Student: The target is a DUF3127 domain-containing protein from Prevotellaceae. Its site is mostly strands, mixing aromatic and charged side chains, and the binder is an 88-residue miniprotein.

Target sequence: MQNFKVAKLLPAQSGVSQKDGRPWKSREVILEAVQNAIHPDRFVARLFGDAVDKFTAQEGDTIAVGLYHKVREYNGRYYGETSIVDFAQGQAQPF

Starting binder: GEEYTVEERKMPFENEKLDAYFMVELYRVRDEDGRVVDEYFRAFLYGYSEETEEILDRIEDAVEEFLEENPDGDWDDLEDLIEEIVNA

The predicted pose of the binder on its target:
């Protein structure tokens, strides 16, 4: 896992599955690289399911996250998609 | 521009043995006449492992095949197919 600053928490989204009523949840988070730079790198990452509830970090916190980066192709164009697949909140990673 | 409608369905799945969650988001675009002009999806994972990554790859392959073979298909059938992959 790698440390990132939580730059912004976007509103959580939720609903129920149309077929059998199972709940779904998602949330987008803007993460910022911990860099000595004027404009540190930022990107959007998504949380799903119970992870939305377990993710209690606030804007400005530094957290350790595991990321999964995918490339999706649609109509001949390529798009990056990033999800948070693991995280640790209260265990600072000095390295 | 032209007026299109987009139908969206979010399909959550859980594998308790692997402590993993999968989300498949389906989209169906119709023109003003009600004809399906496009279908696409996004697939996501929480709970990374080599095994869950392989499951996600199998989900993506199955969804791609289903959408190619079944335009305007029944998404309940697709959801059943994915459930079998997640919890096989």
């Amino acid at each position: 896992m790698q440390n990132f600053k939580v730059a912004k928490l976007l509103p959580a989204q939720s609903g129920v599955s149309q077929k059998d009523g199972r709940p779904w949840k998602s949330r987008e988070v803007i993460l910022e690289a911990v860099q000595n730079a004027i404009h540190p790198d930022r990107f959007v990452a998504r949380l799903f399911g119970d992870a939305v509830d377990k993710f209690t970090a606030q804007e400005g916190d530094t957290i350790a996250v595991g990321l999964y980066h995918k490339v999706r192709e649609y109509n001949g164009r390529y798009y990056g998609e990033t999800s948070i697949v693991d995280f640790a909140q209260g265990q600072a990673q000095p390295f | 521009g032209e007026e299109y409608t987009v139908e969206e369905r979010k399909m959550p799945f859980e594998n308790e043995k692997l402590d993993a969650y999968f989300m498949v988001e389906l989209y169906r675009v119709r023109d003003e006449d009600g004809r399906v002009v496009d279908e696409y999806f996004r697939a996501f994972l929480y709970g990374y492992s080599e095994e869950t990554e392989e499951i996600l790859d199998r989900i993506e392959d199955a969804v791609e095949e289903f959408l190619e073979e079944n335009p305007d298909g029944d998404w309940d059938d697709l959801e059943d197919l994915i459930e079998e992959i997640v919890n096989a």

How are mutations judged?

Tutor: Structures and outcomes alike are computed, not measured: each verdict comes from scoring the interface of a predicted complex. Every trial is compared with the template, the best design so far.

Student: What happens with E60Q, in the binder's first helix?

Tutor: It is predicted to diminish binding sharply. Glu60 forms a salt bridge with target Lys70, which neutral glutamine cannot do. That may be the cause, but the mutant cannot be placed reliably on the target.

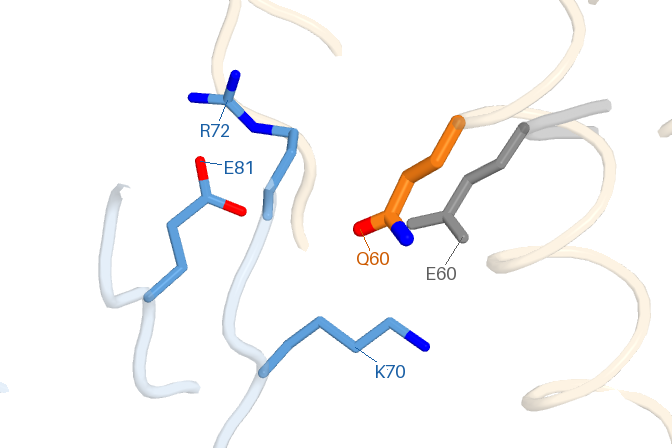
E60Q near target Lys70, Arg72 and Glu81, with the old side chain gray, the new one orange and target residues blue. Here and below, any dashes link polar atoms that lie close in one sampled model; the description keeps to bonds found in a majority of the models.

Student: And P12F, in the first strand?

Tutor: It is far inferior by the score. Pro12 nestles against target Ser17, Arg22 and Trp24. Phenylalanine may be too bulky there, though no dependable arrangement emerges to inspect.

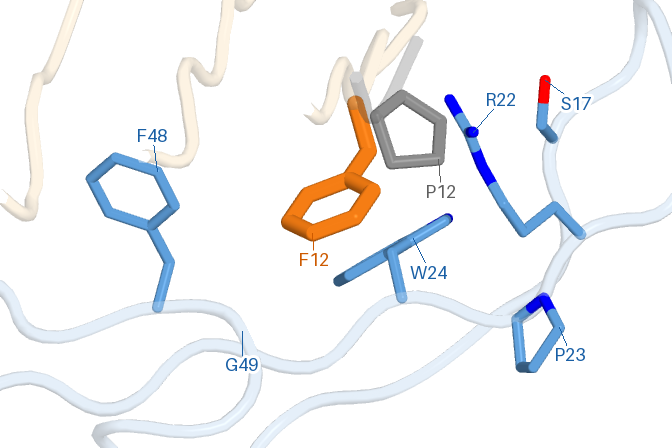
P12F beside target Ser17, Arg22 and Trp24.

Student: What about L45M, in the third strand?

Tutor: This mutation is predicted to boost binding, and it enters the template. Leucine only grazes the target, whereas Met45 rests on target Tyr68 and Val85 and makes a backbone hydrogen bond to Ser83. Its flexible, unbranched chain probably lets the strands settle together.

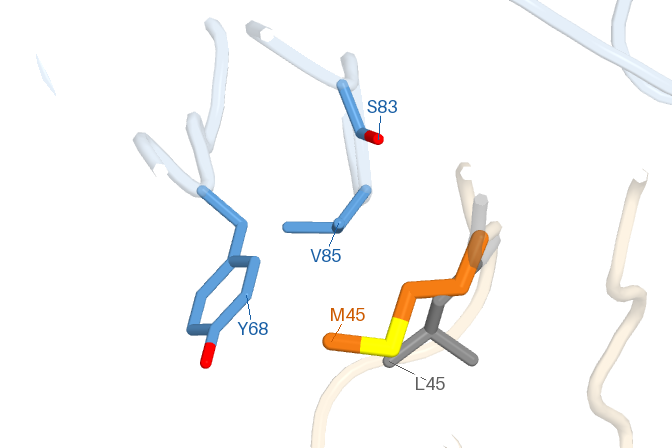
L45M with target Tyr68, Ser83 and Val85.

Student: How does E25D fare, in the second strand?

Tutor: It is about level by the score, so the template stands. The shorter aspartate loses the salt bridge to target Arg46, suggesting that this pairing is dispensable.

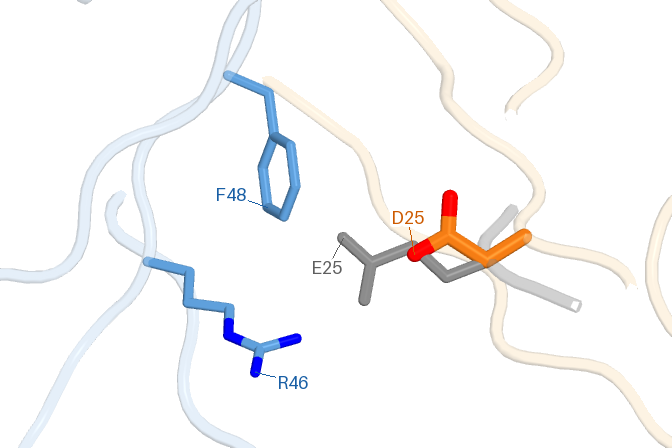
E25D near target Arg46 and Phe48.

Student: And L56Y, in the first helix?

Tutor: It is predicted to stabilize the complex and is carried forward. Leucine touches target Tyr68; tyrosine keeps that contact, lies against Lys70 and hydrogen-bonds to Arg72. A ring with a polar tip seems suited to this aromatic, basic patch. Binder Glu60 also gains a salt bridge to target Arg72.

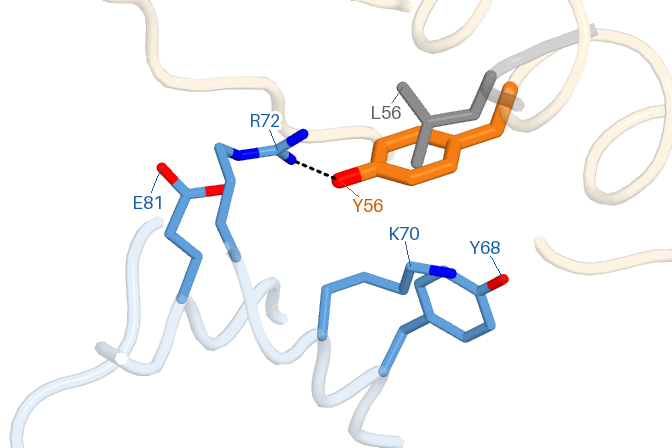
L56Y among target Tyr68, Lys70 and Arg72.

Student: What does D80K do in the second helix?

Tutor: It is predicted to destabilize the complex severely. Asp80 pairs with target Lys19, while the new lysine hardly reaches it. Reversing the charge likely turns attraction into repulsion.

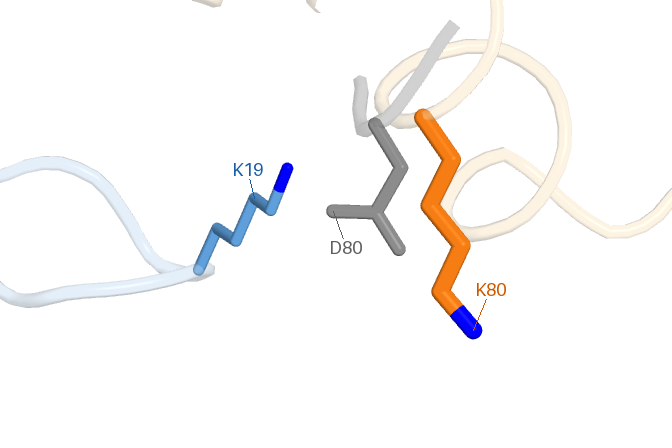
D80K and target Lys19.

Student: How about M23Y/F41A, in the second and third strands?

Tutor: By the score, the pair is much inferior. Tyr23 covers target Trp24 and Phe48 as methionine does, but Ala41 gives up phenylalanine's packing on target Arg72 and a backbone hydrogen bond to Tyr79. Those losses are plausible culprits, though neither mutation is tested alone.

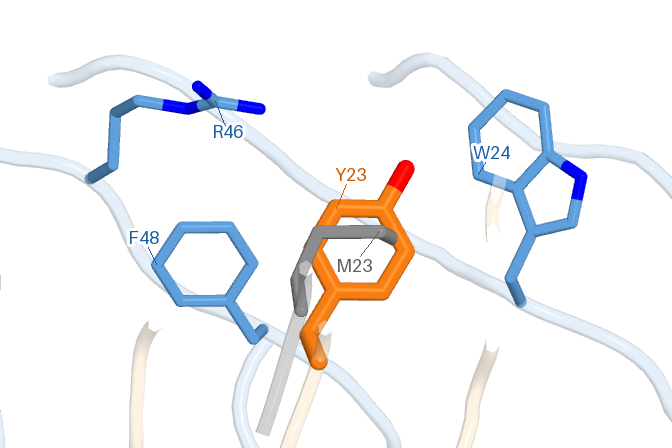
M23Y beside target Trp24, Arg46 and Phe48.

Student: And E79L, in the second helix?

Tutor: Binding is predicted to diminish greatly. Glu79 hydrogen-bonds to target Ser17, leans on Lys19 and pairs with Arg22. Leucine contacts only target Asp20, and binder Asp80 loses its salt bridge too. A greasy side chain probably suits this polar patch poorly.

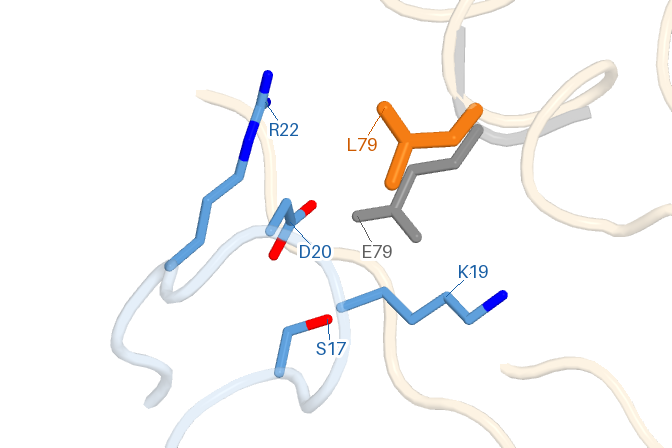
E79L near target Ser17, Lys19, Asp20 and Arg22.

Student: What comes of A43L/F44Y, in the third strand?

Tutor: The result is superior by the score and becomes the template. Leu43 retains the backbone hydrogen bond to target Glu81, and Tyr44, like phenylalanine, spans target Arg46, Phe48 and Glu81 through Ser83. Binder Tyr21 shifts from target Asp50 to Phe48. These contacts do not clearly explain the gain or credit either mutation.

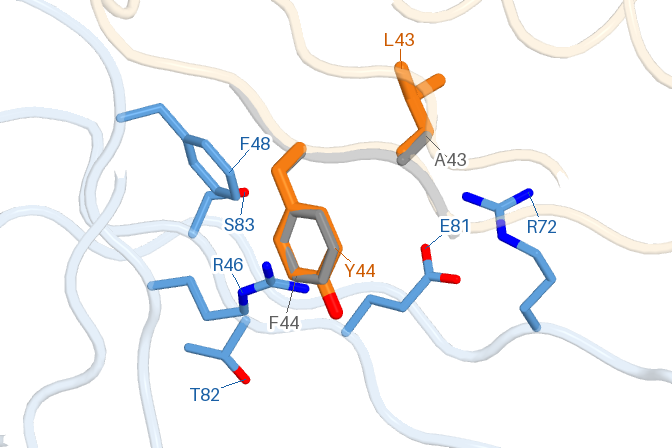
A43L/F44Y with target Arg46, Phe48, Glu81 and Ser83.

Student: What about M23N?

Tutor: It is predicted to diminish binding. Asparagine still touches target Phe48 but loses Trp24, so the longer, nonpolar methionine seems better at bridging the two rings.

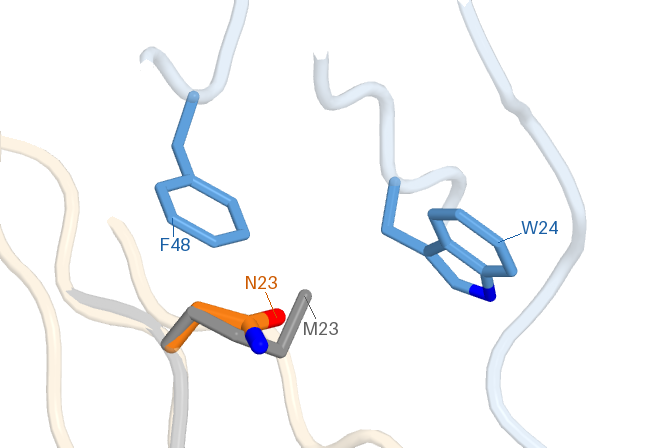
M23N with target Trp24 and Phe48.

Student: And E53K, in the first helix?

Tutor: Predicted binding is essentially unchanged, and Glu53 stays. Both residues lie against target Tyr68 and hydrogen-bond to it, so the sign of the charge appears unimportant here.

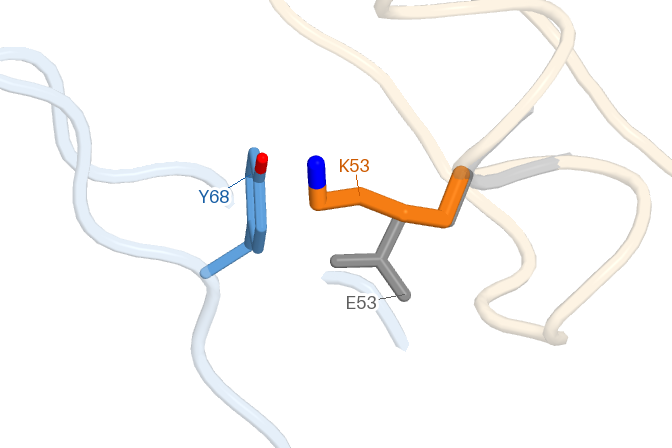
E53K beside target Tyr68.

Student: How does K10I/Y44S do, in the first and third strands?

Tutor: This trial is predicted to destabilize the complex strongly. Ile10 keeps lysine's contact with target Trp24 and removes a positive charge near Arg46. Ser44, however, retains only target Phe48 from tyrosine's broad footprint. That shrinkage may be responsible, but Ile10 could contribute.

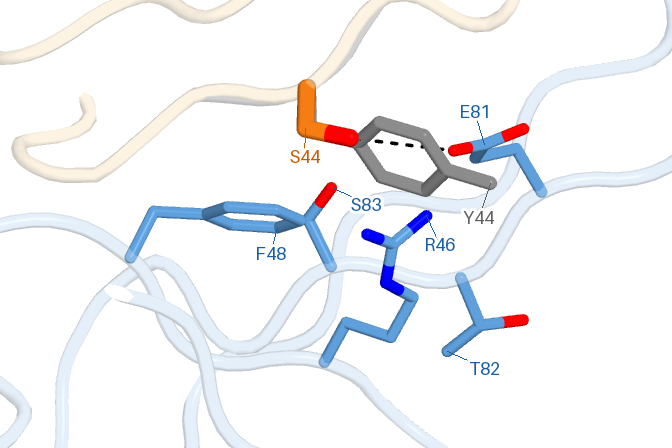
Y44S near target Arg46, Phe48, Glu81 and Ser83.

Student: And D38E/Y44N, both in the third strand?

Tutor: The score shows little difference, so neither is kept. Glu38 loses aspartate's hydrogen bonds to target Tyr74 and Asn75. Asn44 still contacts target Arg46 and Phe48 and adds a hydrogen bond to Ser83. A ring at binder position 44 therefore seems optional, at least in this pairing.

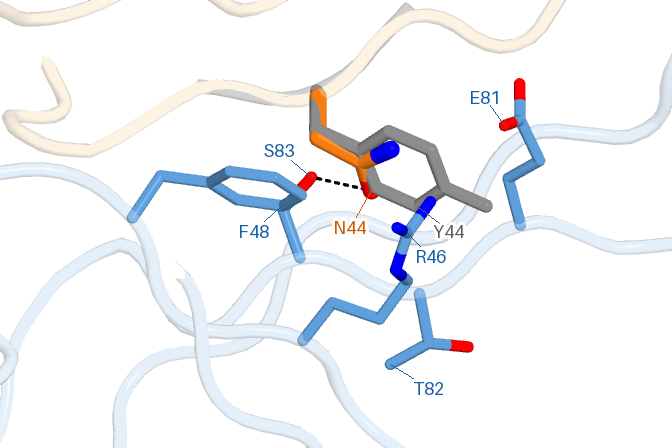
Y44N near target Arg46, Phe48, Glu81 and Ser83.

Student: What does E79H do?

Tutor: It leaves predicted stability about the same, and the template holds. Histidine loses the salt bridge to target Arg22 but avoids a like charge near Asp20 and stays against Lys19. Its polarity and that retained contact may explain why it is tolerated where leucine is not.

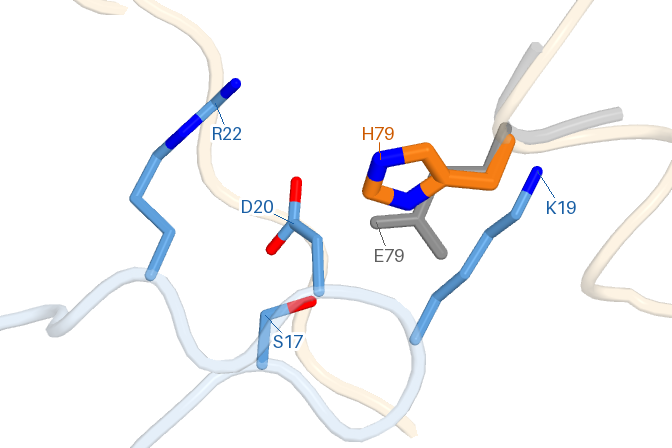
E79H with target Ser17, Lys19, Asp20 and Arg22.

Student: What about P12F on the current template?

Tutor: Again it is far inferior by the score. Phe12 reaches target Trp24 and Gly49, but loses proline's contact with Ser17 and backbone hydrogen bond to Arg22. The large ring probably displaces this stretch of the binder.

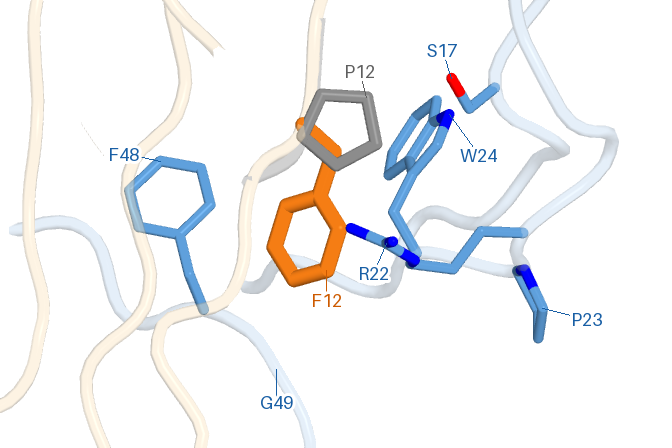
P12F among target Ser17, Arg22, Trp24 and Gly49.

Student: And L43R?

Tutor: It is predicted to diminish binding substantially. Arginine keeps the backbone bond to target Glu81 and adds a salt bridge with it, but sits near target Arg72, which loses its hydrogen bond to binder Tyr56. Repulsion and rearrangement may outweigh the new pairing.

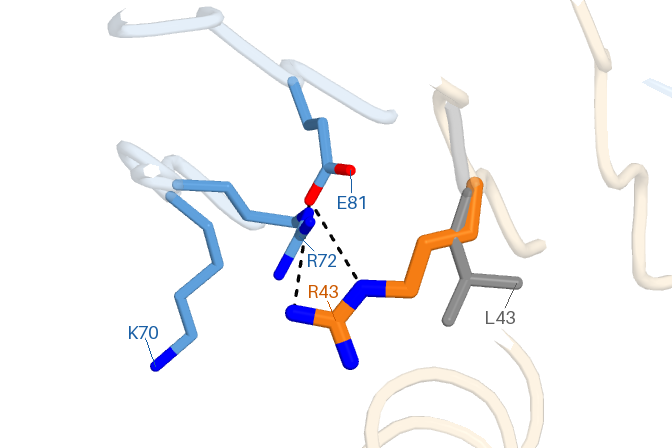
L43R beside target Lys70, Arg72 and Glu81.

Student: How does K10V/E25W turn out?

Tutor: The pair is predicted to destabilize the complex greatly. Both new residues touch target Trp24, and the salt bridge to Arg46 disappears. Since E25D loses that bridge harmlessly, tryptophan's bulk or the removal of binder Lys10 is a likelier cause.

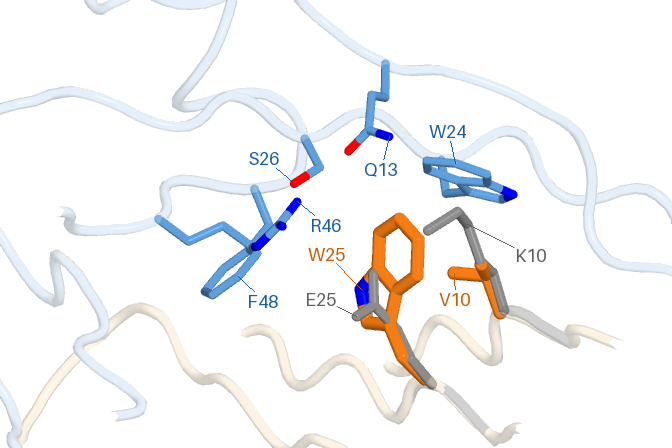
K10V/E25W near target Trp24, Arg46 and Phe48.

Student: Which design is best overall?

Tutor: The one carrying A43L/F44Y/L45M/L56Y, which is far superior to the start by the score and has a confidently predicted interface.

Final binder: GEEYTVEERKMPFENEKLDAYFMVELYRVRDEDGRVVDEYFRLYMYGYSEETEEIYDRIEDAVEEFLEENPDGDWDDLEDLIEEIVNA

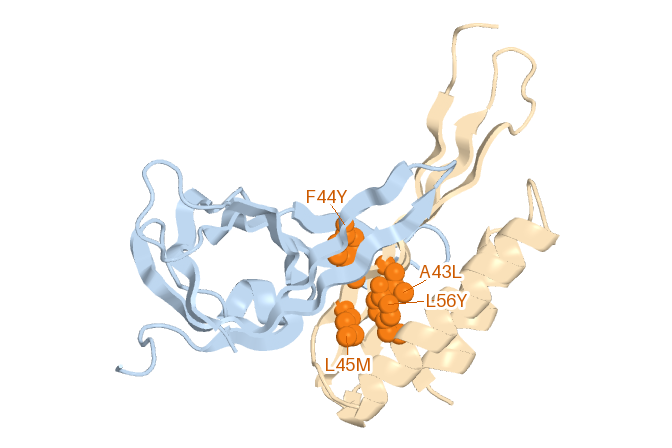
The final complex, with the target pale blue, the binder pale orange and side chains that differ from the start as orange spheres.

Student: So what does this target want from a binder?

Tutor: The predictions favor backbone hydrogen bonds from binder positions 43, 45 and 47 to target Glu81, Ser83 and Val85. Around target Tyr68, they favor flexible, nonpolar Met45 and aromatic Tyr56, which also reaches target Arg72. Binder Leu43 and Tyr44 are favored together, with position 44 covering target Arg46 and Phe48. Target Trp24 seems best served by the binder's compact Pro12 and nonpolar Met23.

On the binder's helices, the predictions favor acids at 60 and 80, facing basic target residues, and a polar residue at 79, while 53 accepts either charge. They disfavor a large ring at 12, a short polar residue at 23, leucine at 79, and positive charge at 43 or 80. Binder Lys10 and Phe41 may be worth keeping, though that evidence comes only from paired mutations.